# Minibinder variants against Saccharibacillus thioredoxin

The target was a thiol reductase thioredoxin from Saccharibacillus, a member of a family of small proteins that reduce disulfide bonds.

Target sequence: MRETTEKELGGWIEAGERQIIVFGHTPFCGTCKAARRMLEVVEQMRSDIDIYALDLNFAPAFIERYRIGSTPSLSVFEPGNREPRTVYAMRSVPRLLDFIEDSAG

The site consisted of several loops and the helical surface beside them, and the binder was a 79-residue minibinder.

Starting binder sequence: QPYYLFFFFLLNPGVQNPEKGFKEMVELYKENGYDEVVKELEKNKKLIISSSKYSSFDDLSDELKEVFKKIIELVKKNQ

The target's loops presented two aromatic side chains, Phe28 and Phe58, along with Leu56 and Asn57, while a helix supplied Pro60, Ile63 and Glu64. All structures and binding outcomes described here were computed rather than measured. Each variant was made from, and compared with, the baseline, meaning the best design up to that point.

## 1. L28F

L28F was inferior to the starting design by the score. Leu28, in the binder's second helix, had rested against target Pro27, Phe28, Asn57 and Phe58, bridging two loops. With phenylalanine, the binder could not be placed reliably, perhaps because the rigid ring was too large for that space.

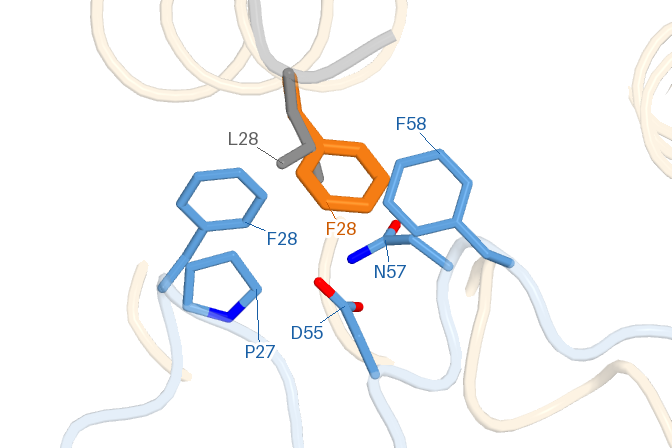
L28F overlaid on the earlier pose, with the old side chain gray, the new one orange, and target Pro27, Phe28, Asn57 and Phe58 blue. Only one of the repeated predictions is pictured each time, with dashes for its possible hydrogen bonds; some don't hold up in repeat predictions, and the text doesn't count them.

## 2. Y29Q

By the score, Y29Q was inferior to the baseline. Binder Tyr29, in the second helix, had hydrogen-bonded to the backbone of target Asn57 and lain against target Phe58. The variant had no well-defined binding mode. Glutamine can form hydrogen bonds, but probably lacked the reach and flat surface to do both jobs.

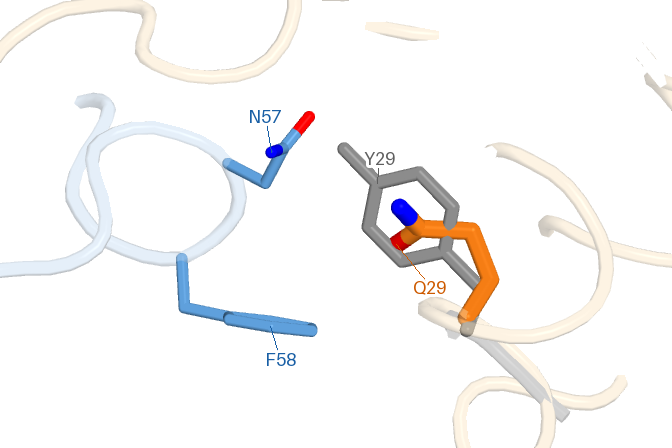
Y29Q superimposed on the earlier pose, beside target Asn57 and Phe58.

## 3. Y3F

The Y3F mutation gave an inferior score. Tyr3, in the binder's N-terminal loop, had touched target Glu64, and removing its hydroxyl left the binder's position uncertain. A polar tip may have suited the acidic neighbour, although no hydrogen bond between them was modelled.

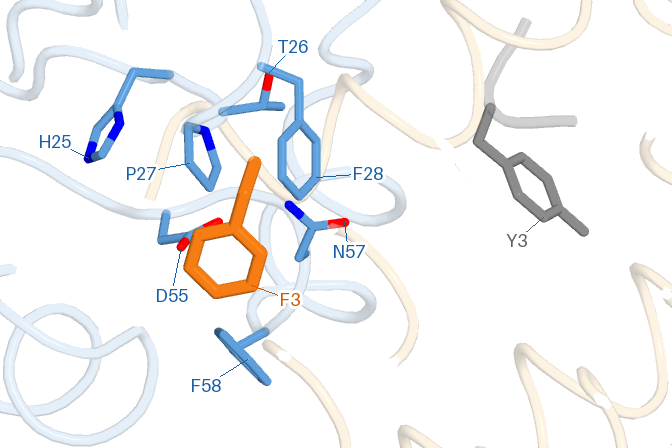
Y3F laid onto the earlier pose, with target residues including Thr26, Phe28, Asn57 and Phe58.

## 4. N32H

N32H scored about level with the baseline and was not kept. At this position in the binder's second helix, asparagine and histidine both leaned on target Phe58. A small polar ring apparently fitted without adding anything useful.

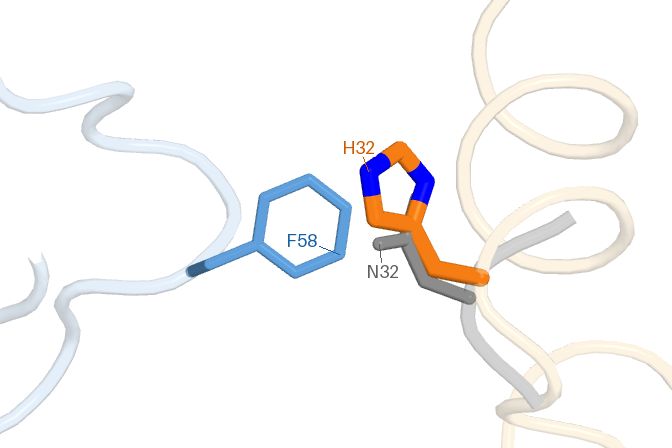
N32H next to target Phe58.

## 5. Q79N

Q79N was far superior by the score and became the baseline. The binder's C-terminal Gln79 had hydrogen-bonded to the backbone of target Phe58. Asn79 kept that bond and added one to target Glu6. Asparagine carries the same amide on a chain one methylene shorter, which may have positioned it better, with less flexibility to lose on binding.

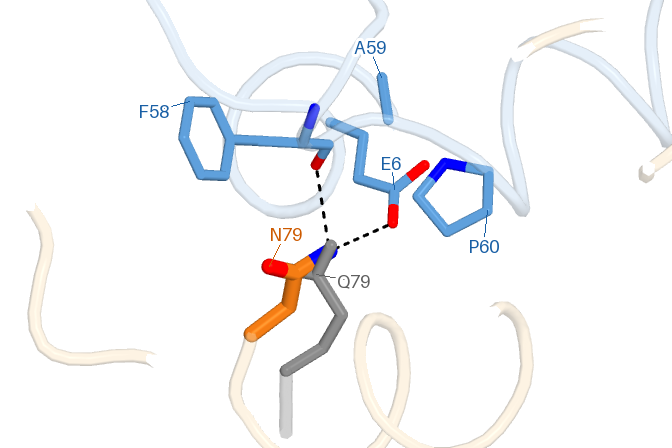
Q79N with target Glu6, Phe58, Ala59 and Pro60.

## 6. F8Y

The score ranked F8Y far inferior to the new baseline. Phe8, in the binder's first helix, had nestled against target Leu56, Ser70 and Thr71. Tyrosine yielded no dependable pose. Its hydroxyl may have crowded these residues or been buried without a partner.

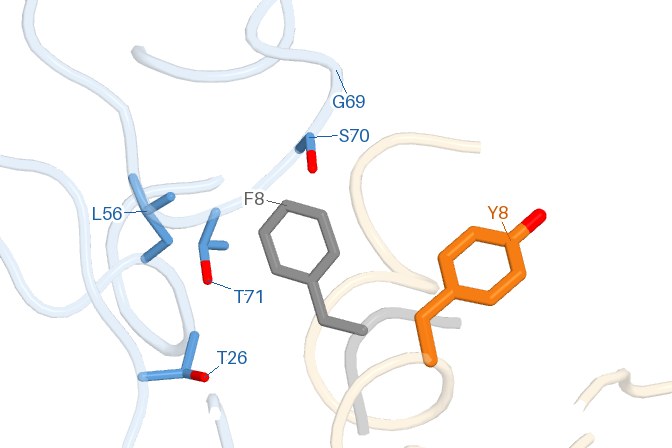
F8Y near target Leu56, Ser70 and Thr71.

## 7. N79Y

N79Y proved far inferior by the score. Binder Asn79 had linked target Glu6 and the backbone of target Phe58 through hydrogen bonds, whereas the variant could not be confidently positioned. A bulky aromatic side chain was probably unable to reproduce that compact polar arrangement.

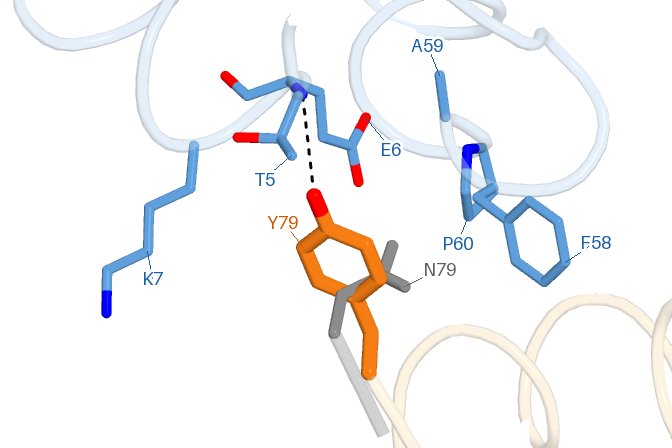
N79Y with target residues including Glu6, Lys7, Phe58 and Pro60.

## 8. F9L

With F9L the design was superior by the score, and the mutation was carried forward alongside Q79N. Phe9, in the binder's first helix, had only grazed target Phe28. Leu9 instead settled against target Thr26 and Leu56, suggesting that a smaller, branched hydrophobe fitted between these loops better than a flat ring.

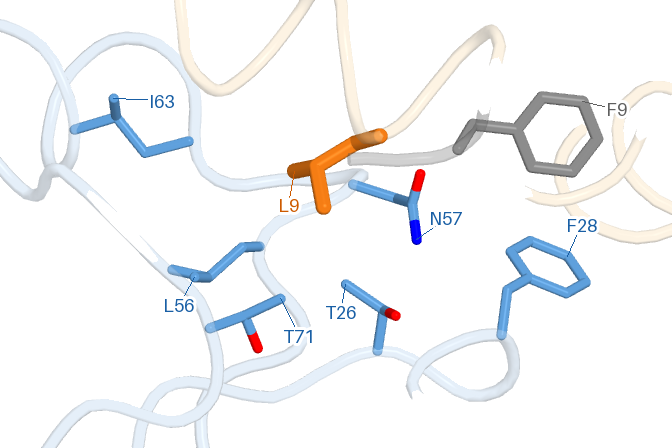
F9L among target Thr26, Phe28, Leu56 and their neighbours.

## 9. L28Q

L28Q left the design far inferior by the score. Binder Leu28 had contacted target Pro27, Phe28, Asn57 and Phe58, but glutamine retained only Phe58. Together with the phenylalanine variant, this suggested that the position needed both nonpolar character and moderate size.

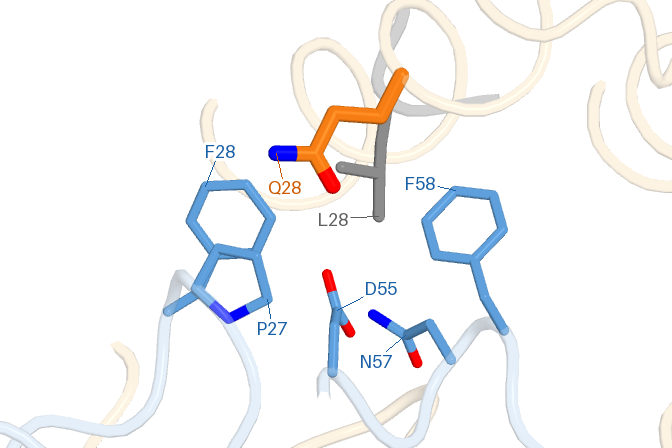
L28Q facing target Pro27, Phe28, Asn57 and Phe58.

## 10. E24I

Judged by the score, E24I was far inferior. Like glutamate, isoleucine at this position in the binder's second helix lay against target Phe28. However, binder Leu28, one turn away, lost contact with target Pro27 and Phe28. The substitution seemed to disturb neighbouring packing while preserving its own.

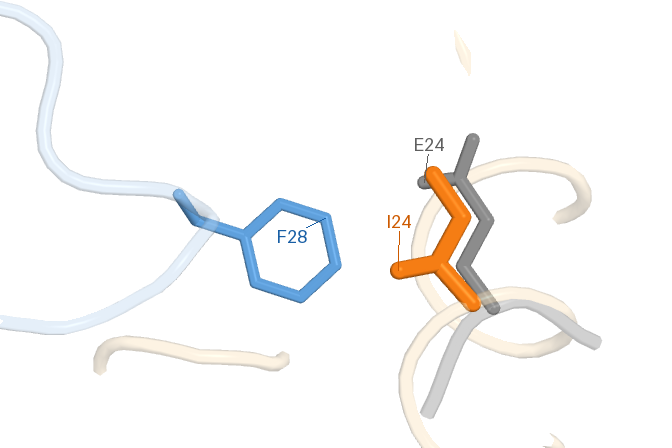
E24I beside target Phe28.

## 11. E24W

E24W scored as inferior to the baseline. Binder Trp24 maintained glutamate's contact with target Phe28, and binder Phe6 gained one with target Ile63, but binder Leu28 again parted from target Phe28. That shared loss may explain why neither hydrophobic replacement helped, even beside an aromatic ring.

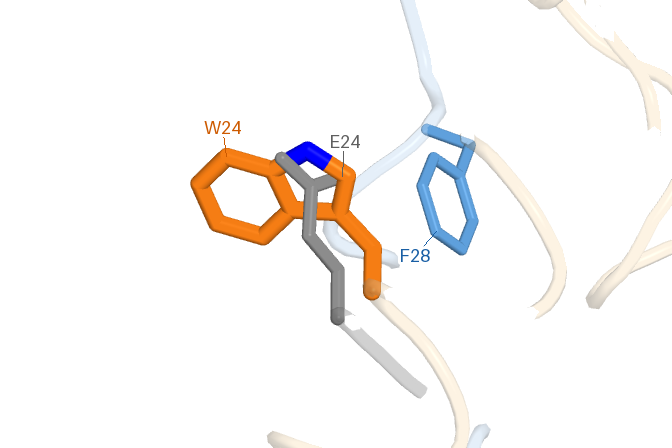
E24W alongside target Phe28.

## 12. N79Q

The reversion N79Q was far inferior by the score. This time binder Gln79 made the same hydrogen bonds as asparagine, to target Glu6 and the backbone of target Phe58, and binder Met25 additionally reached target Phe28. The contacts therefore did not explain the drop. Asparagine's advantage may have lain in geometry or lower flexibility, since reaching Glu6 was not enough.

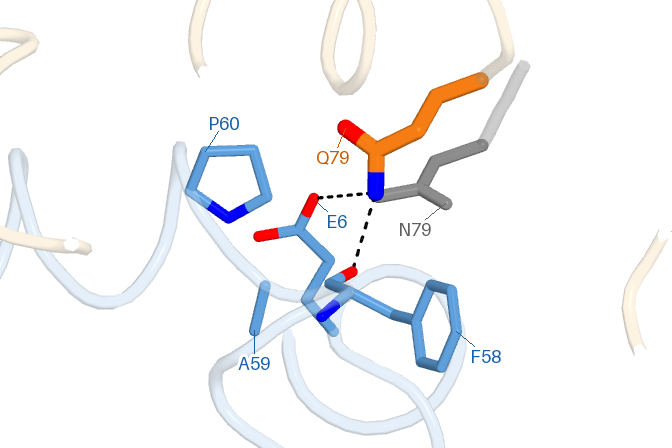
N79Q shown with target Glu6, Phe58, Ala59 and Pro60.

## 13. P13D

P13D came out inferior by the score. Pro13, in the loop after the binder's first helix, had no consistent target contact in this baseline. Aspartate touched target Phe28 and Cys29 and hydrogen-bonded to the backbone of target Gly30. The binder also shifted, and its Leu5 came away from target Ile63. That displacement, or the loss of proline's rigidity, may have outweighed the local gains.

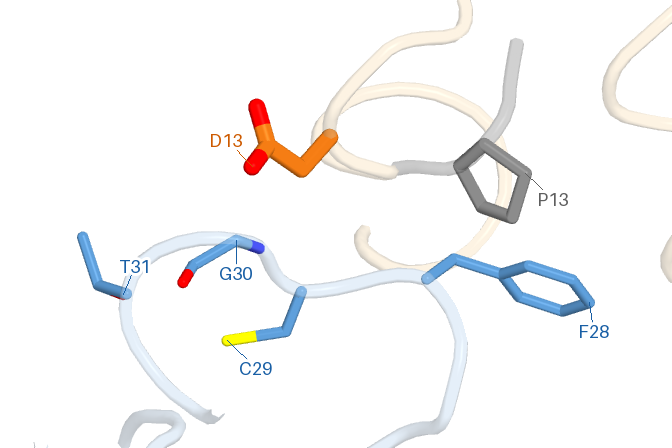
P13D with the old binder laid onto the new pose, near target Phe28, Cys29, Gly30 and Thr31.

## 14. G21H

G21H was superior by the score and joined F9L and Q79N in the baseline. Gly21, in the binder's second helix, had made no persistent contact, and histidine merely brushed target Phe28. Elsewhere, binder Met25 gained contact with target Phe28, binder Ile72 with target Pro60, and binder Lys76 with target Ala61. The benefit was plausibly indirect: replacing a flexible glycine may have steadied the helix and seated the binder more closely.

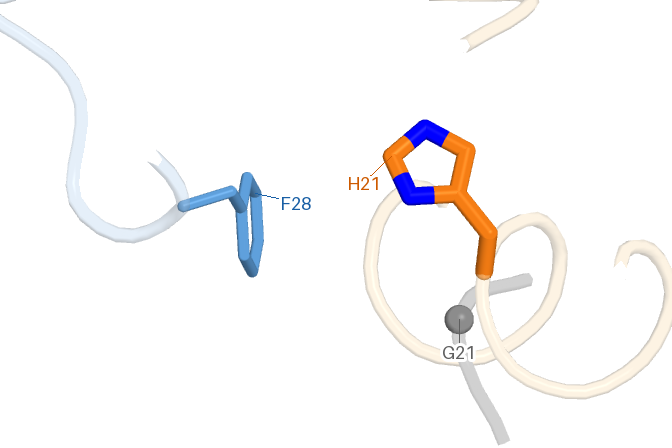
G21H in the vicinity of target Phe28.

## 15. Y29N

The Y29N variant scored as far inferior. Binder Tyr29 had covered target Asn57 and Phe58 while hydrogen-bonding to the Asn57 backbone. Asparagine gave no trustworthy arrangement of the complex. As with glutamine, an amide apparently could not replace a ring tipped with a hydroxyl.

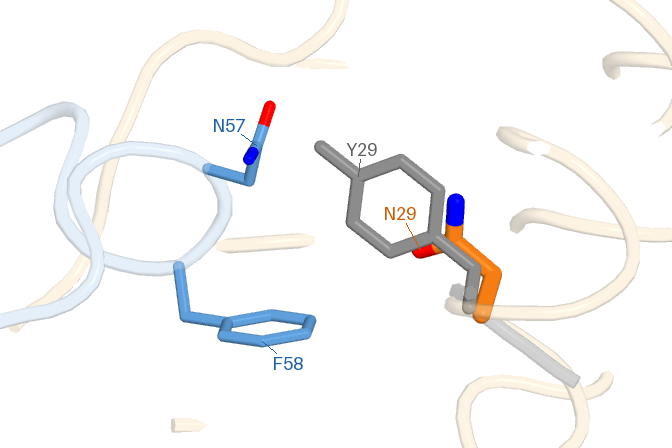
Y29N overlaid on the earlier pose, with target Asn57 and Phe58.

## 16. N32W

By the score, N32W was far inferior to the baseline. Binder Asn32 had bordered target Phe58, and with tryptophan the binder's placement became unreliable. Because histidine had been tolerated, the likely problem was the bulk of the larger indole ring.

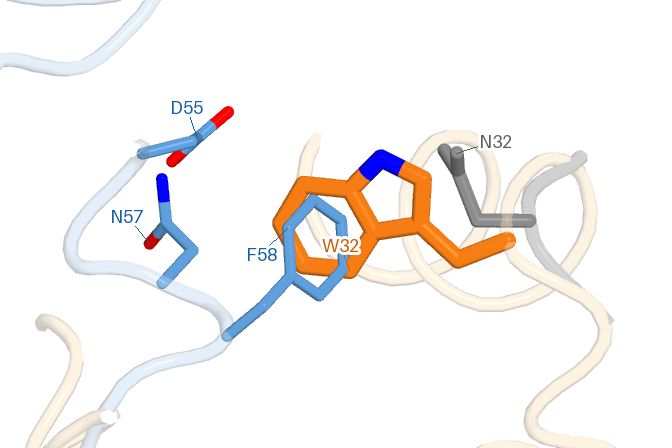
N32W superimposed on the earlier pose, near target Asp55, Asn57 and Phe58.

## The best design

The best design was variant 14, carrying F9L/G21H/Q79N. It was far superior to the start by the score, and its interface was predicted with confidence.

Final binder sequence: QPYYLFFFLLLNPGVQNPEKHFKEMVELYKENGYDEVVKELEKNKKLIISSSKYSSFDDLSDELKEVFKKIIELVKKNN

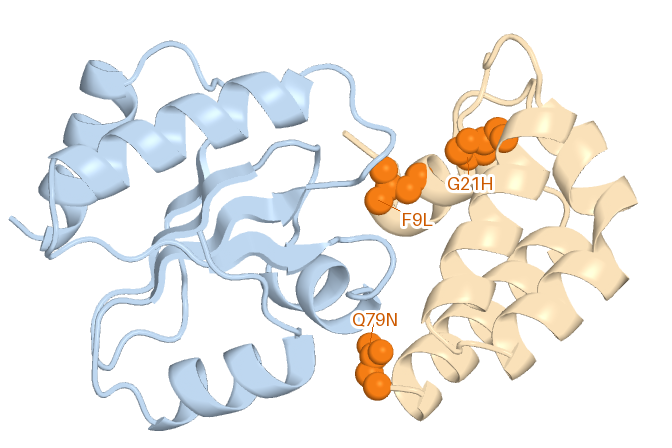
The whole final complex, with the target pale blue, the binder pale orange and the F9L/G21H/Q79N side chains as orange spheres.

## What this target wanted from a binder

The predictions favored surrounding target Phe58 with binder Leu28, Tyr29, Asn32, Tyr34 and Val75. Among the residues tried, binder position 28 did best with a medium aliphatic side chain, position 29 with a tyrosine bonding to the backbone of target Asn57, and position 32 with a modest polar residue. At position 79 they strongly favored the short amide of asparagine, bonded to target Glu6 and the Phe58 backbone.

In the binder's first helix, leucine was preferred at position 9, against target Thr26 and Leu56. Near target Phe28, the predictions favored glutamate at binder position 24 and histidine over glycine at 21. Binder Leu5, Phe6, Met25 and Ile72 supplied further hydrophobic contacts, and binder Lys76 formed a salt bridge with target Glu64, although these positions were never varied.

The predictions disfavored large aromatics at binder positions 28, 32 and 79, amides at 28 and 29, a longer amide at 79, hydrophobic replacements at 24 and aspartate at 13. They also disfavored removing the hydroxyl of binder Tyr3 or adding one to binder Phe8. Overall, predicted binding was best served by side chains that fitted their space and left the neighbouring packing intact.